The target is the ribonuclease P protein component from Tsuneonella, and the starting design is a 75-residue minibinder. Every structure here is a prediction, and every effect on binding is computed from those modelled complexes rather than measured.

Target sequence: MTVQTIRKRADFLAANRGVRVARPGFILLAHPNGGRGKRFGITVTKRVGNAVVRNRMKRRFRELLRDALPSEGLADHDHVLIGRDGGIERDFSALREELGVALARAAKGQGDPPRRRARNR

Starting design: MIALKIFERLKNSDDPEISEAGAKLIEEAEELTDDEEEDEDADFEYIQVAMSWLKDNFPAAFDAFVDAYAEYESQ

Here is the predicted structure of the unmutated complex.
């Protein structure tokens, strides 16, 4: 079963409507996509590091998702990993285990609760 | 940038919560972009991360933003 990439920026943003599961190395967003199969995307901001660090993280996250999603991915969902500082030096097997936990939680609808405690930012 | 156009649209909304969210996003974007060269991919990745904050604090503005972005991108 082929796992595809998310192609439209609007679809990356829309994934925020779905379940959110934060881990030390990444945040998982998982959102139904209206029957378009298992898809994924990766977001890594400049806060994570320079271009070398960011490209390495994107490559590692791509490998994680392609390994995990065929058996553990949510059918007809978009899966977005947002990179975090804790993921830069994190062992690949630890990231893989945490992704499995995050996908299982998302499948049960057990994402992180909303936090309406914002101050002026 | 598409996001700034949408922030202005939100600021001009008749809904005061949406208008407030738009104004805050413009203020934050202007402060962050003063020191950087234009970079379309970096701008989008910033917006993607900001969407979690927007959803938590201004859910109606979040929905309006995502819908507007999809409209612009389809043109």
């Amino acid at each position: 079963m082929t796992v595809q990439t998310i192609r439209k920026r609007a679809d990356f943003l829309a994934a925020n409507r779905g379940v959110r599961v934060a881990r030390p190395g990444f945040i998982l967003l998982a959102h139904p996509n209206g029957g378009r199969g298992k898809r994924f995307g990766i977001t890594v901001t400049k806060r994570v590091g320079n271009a070398v660090v960011r490209n390495r993280m994107k490559r590692r996250f791509r490998e994680l998702l392609r390994d995990a999603l065929p058996s553990e991915g949510l059918a007809d969902h978009d899966h977005v990993l947002i990179g975090r500082d804790g993921g830069i030096e994190r062992d690949f097997s630890a990231l893989r285990e945490e992704l499995g936990v995050a996908l299982a939680r998302a499948a049960k609808g057990q994402g992180d609760p909303p936090r309406r405690r914002a101050r002026n930012r | 940038m598409i996001a700034l156009k949408i922030f202005e649209r939100l600021k001009n909304s008749d809904d005061p919560e949406i208008s407030e969210a738009g104004a805050k996003l413009i203020e934050e974007a202007e402060e962050l972009t003063d020191d950087e060269e234009e970079d379309e991919d970096a701008d989008f990745e910033y917006i993607q991360v900001a969407m979690s904050w927007l959803k938590d604090n201004f859910p109606a503005a979040f929905d309006a933003f995502v819908d507007a972005y999809a409209e612009y991108e389809s043109q």

The binder meets the target mainly through helices 3 and 4. Its Phe44, Phe65, Val66 and Tyr69 gather around target Leu13, while its Gln48 hydrogen-bonds to target Asn16 and the backbone of Phe12. Acidic binder residues pair with basic ones on the target: Asp39 with Lys46, Asp41 with Arg9, Glu45 with Lys58, and Asp63 and Asp67 with Arg17.

## Step 1: Asp41Glu and Ser52Gly

With Asp41Glu and Ser52Gly in binder helix 3, predicted affinity rises. The longer acid at 41 forms a salt bridge with target Lys58 in place of Arg9. Ser52 only grazes target Asn16 and Arg20, and glycine stays marginally near Asn16. Extra reach may help on this basic surface, but the changes cannot be credited separately. Both enter the running best.

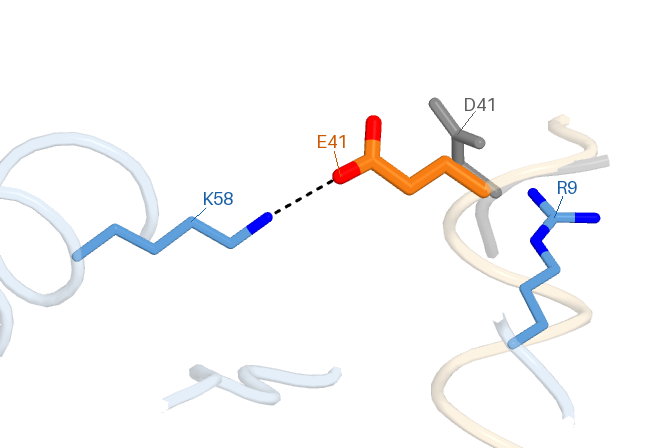
Asp41Glu with target Arg9 and Lys58, showing the old side chain in gray, the new one in orange and target residues in blue. Throughout, dashed lines are the polar contacts of just the one model drawn; some don't hold up in repeat predictions, and the text doesn't count them.

## Step 2: Phe44Tyr

Phe44Tyr, in helix 3, is expected to reduce affinity sharply. Either ring rests against target Arg9, Phe12 and Leu13, so the contacts do not explain the loss. Possibly the added hydroxyl is costly to bury in this largely nonpolar spot. Phe44 stays.

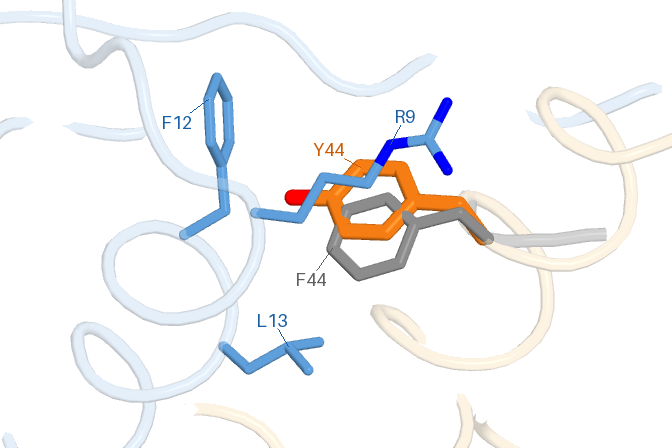
Phe44Tyr with target Arg9, Phe12 and Leu13.

## Step 3: Glu45Lys and Val49Thr

Predicted affinity falls when helix 3 takes Glu45Lys and Val49Thr. Binder Glu45 pairs with target Lys58 and hydrogen-bonds to the backbone of Val44. Lysine loses both interactions and puts a positive charge beside Lys58, which also loses binder Glu41 as a partner. Threonine at 49 loosens the packing valine had against target Thr45. Repulsion is a plausible cause, though either change could contribute, and neither is kept.

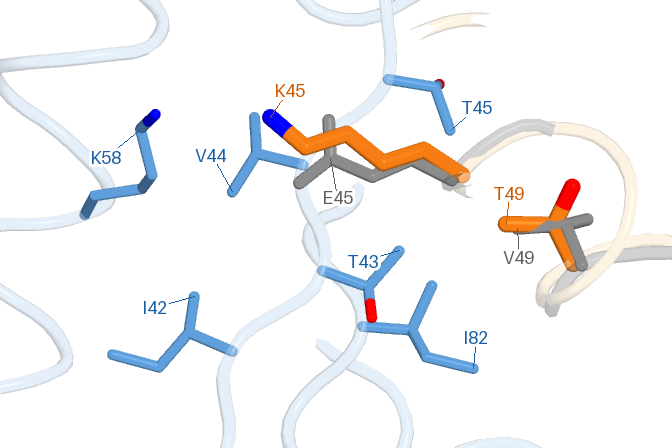
Glu45Lys and Val49Thr with target Thr43, Val44, Thr45 and Lys58.

## Step 4: Gln48Phe

Gln48Phe, in helix 3, lowers predicted affinity. The ring reaches farther across the target, adding Leu29, Val80 and Ile82, but it cannot make glutamine's hydrogen bonds to Asn16 and the Phe12 backbone. Binder Met51 and Lys55 also lose hold of target Asn16. Broader nonpolar contact apparently does not repay these losses, and the glutamine remains.

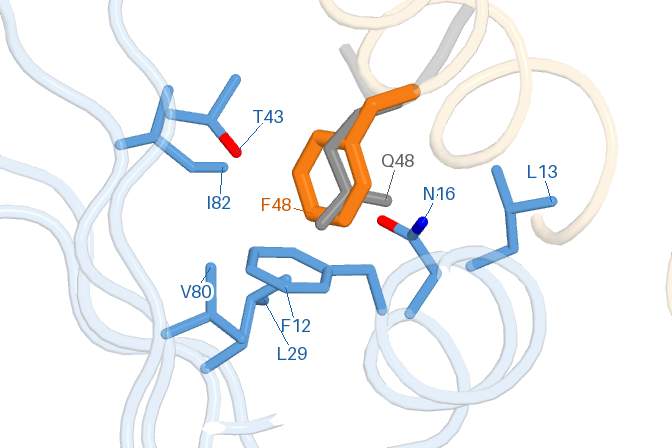
Gln48Phe with target Phe12, Leu13, Asn16, Leu29, Val80 and Ile82.

## Step 5: Phe62His

Changing helix 4 with Phe62His is expected to reduce affinity. Phenylalanine lies against target Asn16 and Arg17, whereas the smaller, more polar histidine only skims them. The contacts of binder Met51 and Lys55 with target Asn16 disappear too, suggesting that the phenyl ring supports this whole patch. The change is dropped.

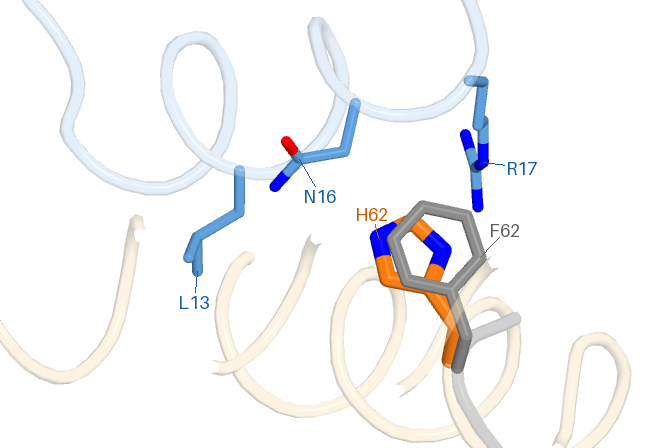
Phe62His with target Leu13, Asn16 and Arg17.

## Step 6: Gln48Arg

With Gln48Arg, predicted affinity falls steeply. Arginine hydrogen-bonds to target Thr43, but gives up the bond to the Phe12 backbone and the packing on Leu13, and reaches Asn16 only through its own backbone. Binder Phe44 also comes away from target Phe12. A long, charged side chain seems a poor substitute for the neutral amide, so it is not retained.

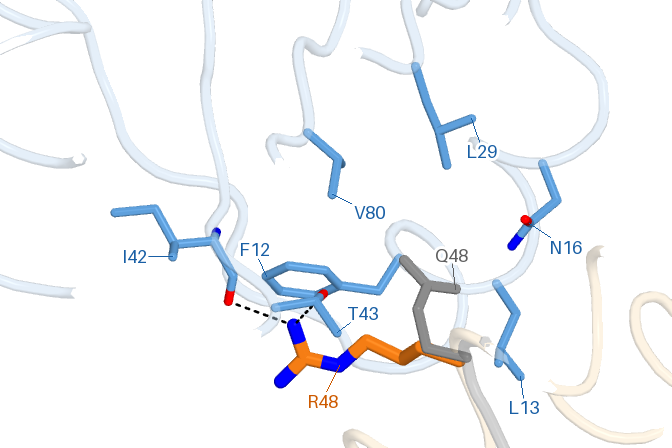
Gln48Arg with target Phe12, Leu13, Asn16 and Thr43.

## Step 7: Gln48Thr

Gln48Thr brings a fall in predicted affinity. Threonine touches target Thr43 and bonds to Asn16 through its backbone, but appears too short to reach Phe12 and Leu13. New salt bridges to target Arg54 and Lys46 do not compensate. Phenylalanine, arginine and threonine all lose the hydrogen bond to the target's Phe12 backbone, which may be their shared weakness. Gln48 stays.

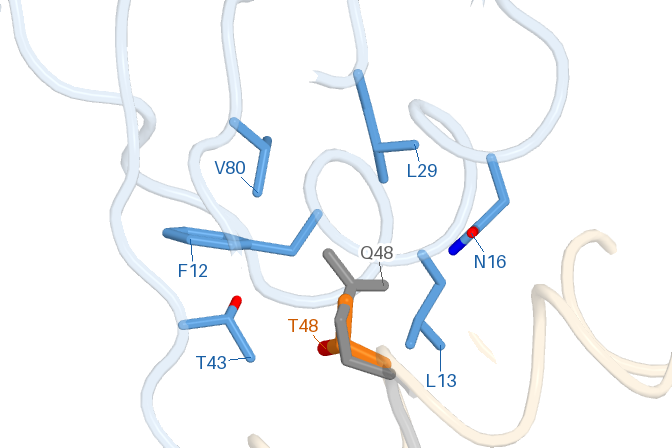
Gln48Thr with target Phe12, Leu13, Asn16 and Thr43.

## Step 8: Glu28Arg

Glu28Arg, in helix 2, is expected to enhance affinity. Neither side chain makes lasting contact with the target, so no direct interaction accounts for the gain. The charge reversal might improve the balance within this very acidic binder. Arg28 joins the running best.

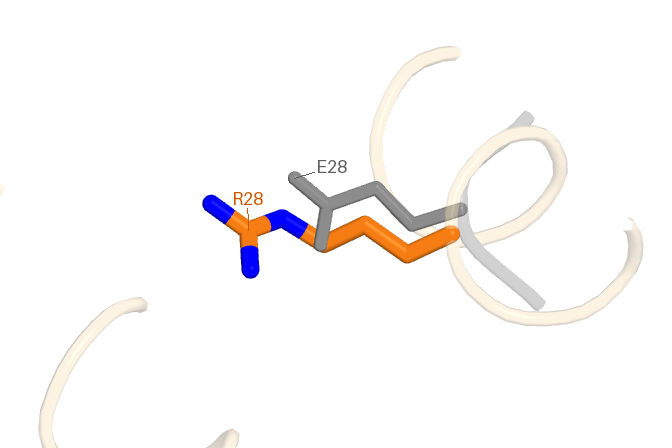
Glu28Arg, with no target residue near enough to draw.

## Step 9: Gln48Phe and Phe62His

Combining Gln48Phe and Phe62His makes predicted affinity fall a long way. Phe48 again trades hydrogen bonds for nonpolar contacts, including target Leu29 and Ile82, while His62 packs against Arg17 but not Asn16. Binder Met51 also leaves target Asn16. Each change is unfavorable alone, and together they seem to compound the damage around that residue. Both are discarded.

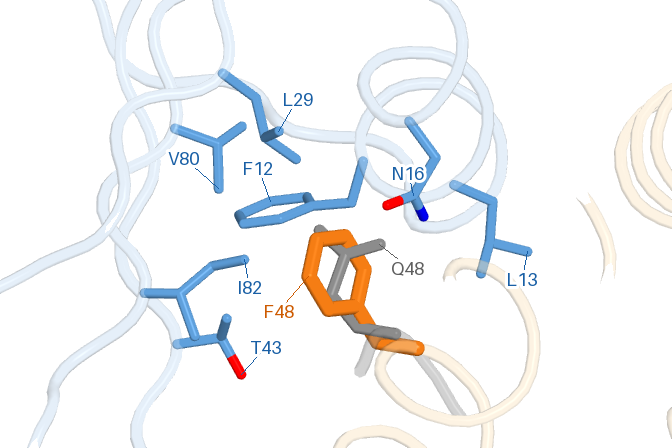
Gln48Phe with target Phe12, Leu13, Asn16, Leu29 and Ile82.

## Step 10: Glu31Arg and Ala64Leu

After Glu31Arg in helix 2 and Ala64Leu in helix 4, predicted affinity rises. Neither position touches the target consistently before or after, though binder Lys55 gains a hydrogen bond to the backbone of target Gly18. The benefit is probably indirect, perhaps through the binder's own packing or charge, and cannot be assigned to one change. Both are carried forward.

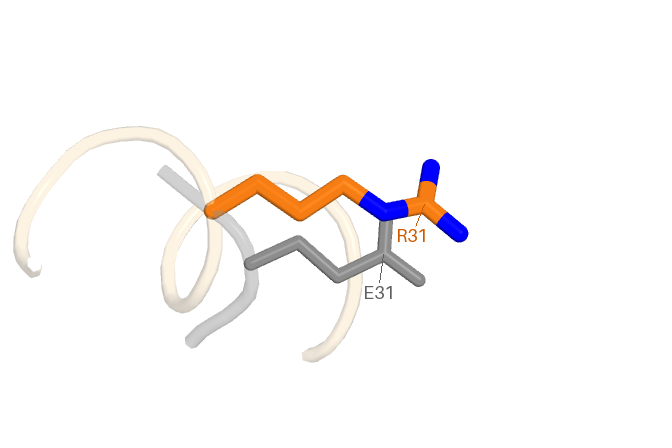
Glu31Arg, with no target residue within drawing range.

## Step 11: Phe58Ser and Phe62Asn

Phe58Ser, in a binder loop, and Phe62Asn together are expected to reduce affinity greatly. Position 58 has no stable target contact in either form. Asn62 loses the ring's packing on target Asn16 and only brushes Arg17, and binder Gln48 loses its bond to Asn16. This echoes the histidine result, although removing Phe58 might also loosen the binder's fold. Both phenylalanines stay.

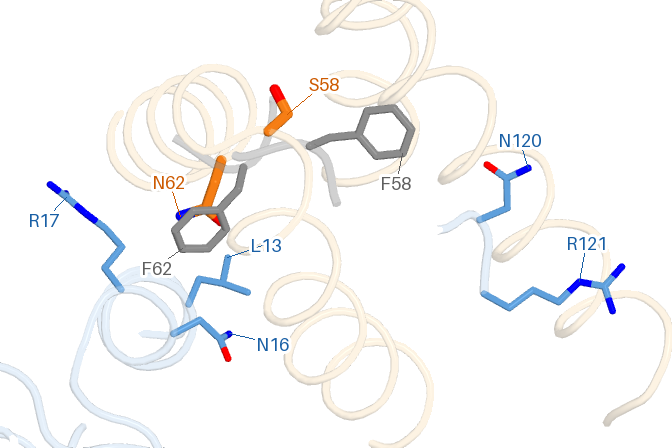
Phe62Asn and Phe58Ser with target Leu13, Asn16 and Arg17.

## Step 12: Asp56Val

Asp56Val, in helix 3, leaves predicted affinity about level. Aspartate contacts Pro114 and Arg115 in the target's tail and hydrogen-bonds to the Arg115 backbone. Valine instead leans on Arg115 and Arg116, and binder Lys55 loses its bond to target Gly18. The tail appears tolerant of either chemistry. The running best keeps Asp56.

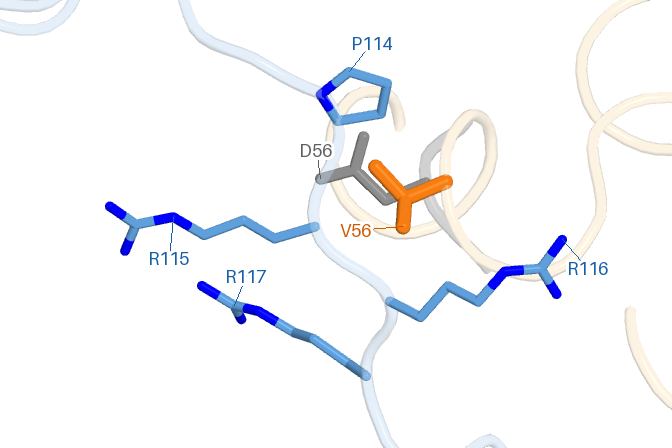
Asp56Val with target Pro114, Arg115 and Arg116.

## Step 13: Tyr46Trp and Ala70His

Predicted affinity holds steady with Tyr46Trp in helix 3 and Ala70His in helix 4. Tryptophan, like tyrosine, hardly reaches target Thr45, while histidine packs against target Ala10, which alanine only grazes. Added bulk at these edges seems to bring no net benefit, and the pair is not adopted.

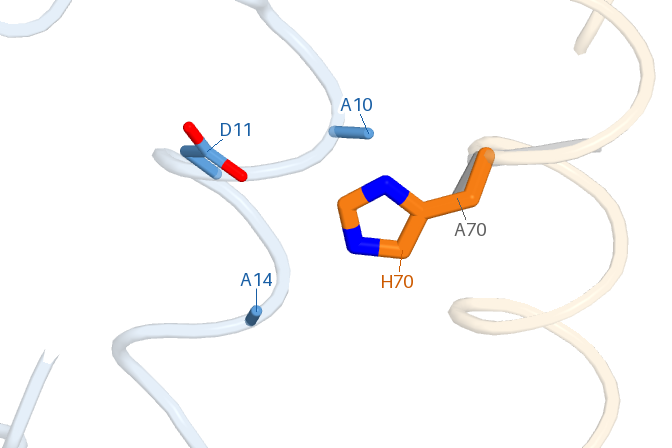
Ala70His with target Ala10, Asp11 and Ala14.

## Step 14: Glu40Gln and Phe44Met

With Glu40Gln and Phe44Met in helix 3, predicted affinity falls heavily. Position 40 remains only marginally near target Arg9. Methionine keeps target Arg9 and Leu13 but loses Phe12, and binder Glu41 switches from Arg9, its partner in the running best, to Lys58. Taken with the tyrosine result, this suggests a close fit for a plain phenyl ring, though the lost charge at 40 may contribute. Neither change is kept.

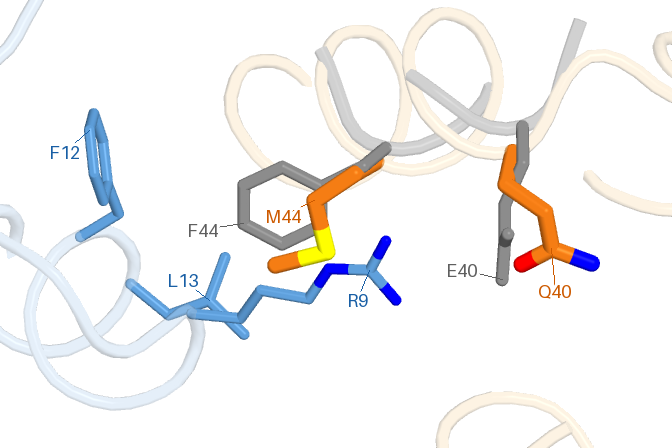
Phe44Met and Glu40Gln with target Arg9, Phe12 and Leu13.

## Step 15: Glu37Asp and Glu41Phe

Glu37Asp, in a loop, and Glu41Phe, in helix 3, have little effect on predicted affinity. Asp37 comes just within reach of target Lys46. Phe41 gives up the salt bridge to target Arg9 without finding another partner, and binder Glu45 loses its bridge to Lys58. These particular charge pairs therefore look dispensable. The running best is unchanged.

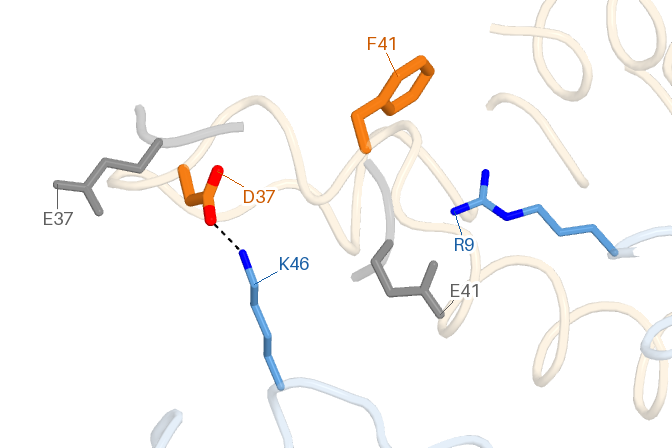
Glu37Asp and Glu41Phe with target Arg9 and Lys46.

## Step 16: Ala42Pro

Ala42Pro, early in helix 3, is expected to leave affinity much the same. Proline loses alanine's contact with target Lys46, which instead pairs with binder Asp43. The bridges from binder Glu41 and Glu45 disappear, while binder Gln48 gains a hydrogen bond to target Thr43. This end of the helix seems able to rearrange at little cost. Ala42 stays.

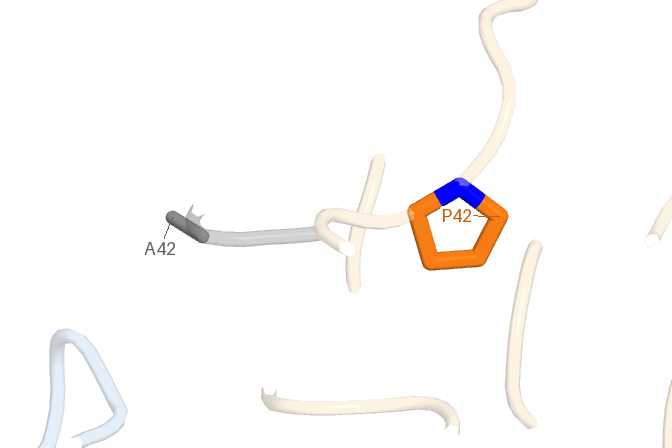
Ala42Pro, with the old binder laid onto the new pose and no target residue close enough to draw.

## The resulting design

The overall best is the design from step 10, carrying Glu28Arg, Glu31Arg, Asp41Glu, Ser52Gly and Ala64Leu. Its predicted affinity is far above that of the start, and its interface is modelled with confidence.

Final design: MIALKIFERLKNSDDPEISEAGAKLIERAERLTDDEEEDEEADFEYIQVAMGWLKDNFPAAFDLFVDAYAEYESQ

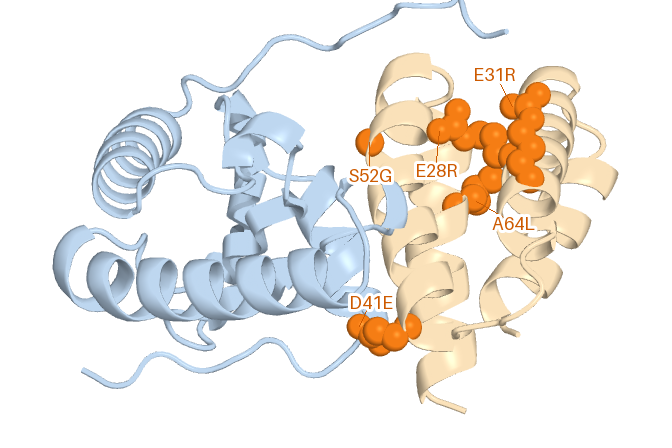
The whole final complex, with the target in pale blue, the binder in pale orange and side chains that differ from the start as orange spheres.

## What this target wants

The predictions favor a binder that covers the target helix bearing Arg9, Phe12, Leu13, Asn16 and Arg17. They prefer phenylalanine at binder position 44 against Phe12 and Leu13, glutamine at 48 for hydrogen bonds to Asn16 and the Phe12 backbone, and phenylalanine at 62 against Asn16 and Arg17. Binder Met51, Phe65, Val66 and Tyr69 complete the packing around target Leu13, although they are never varied here.

Around this core, the modelled interface sets acids against the target's basic residues, including binder Asp63 and Asp67 against Arg17, though the bridges from binder Glu41 and Glu45 can be lost at little predicted cost. Changes away from the interface, such as Arg28, can also help. The predictions argue against a hydroxyl on the ring at 44, replacing the amide at 48, smaller polar residues at 62 and, less certainly, methionine at 44 or a positive charge at 45 facing target Lys58.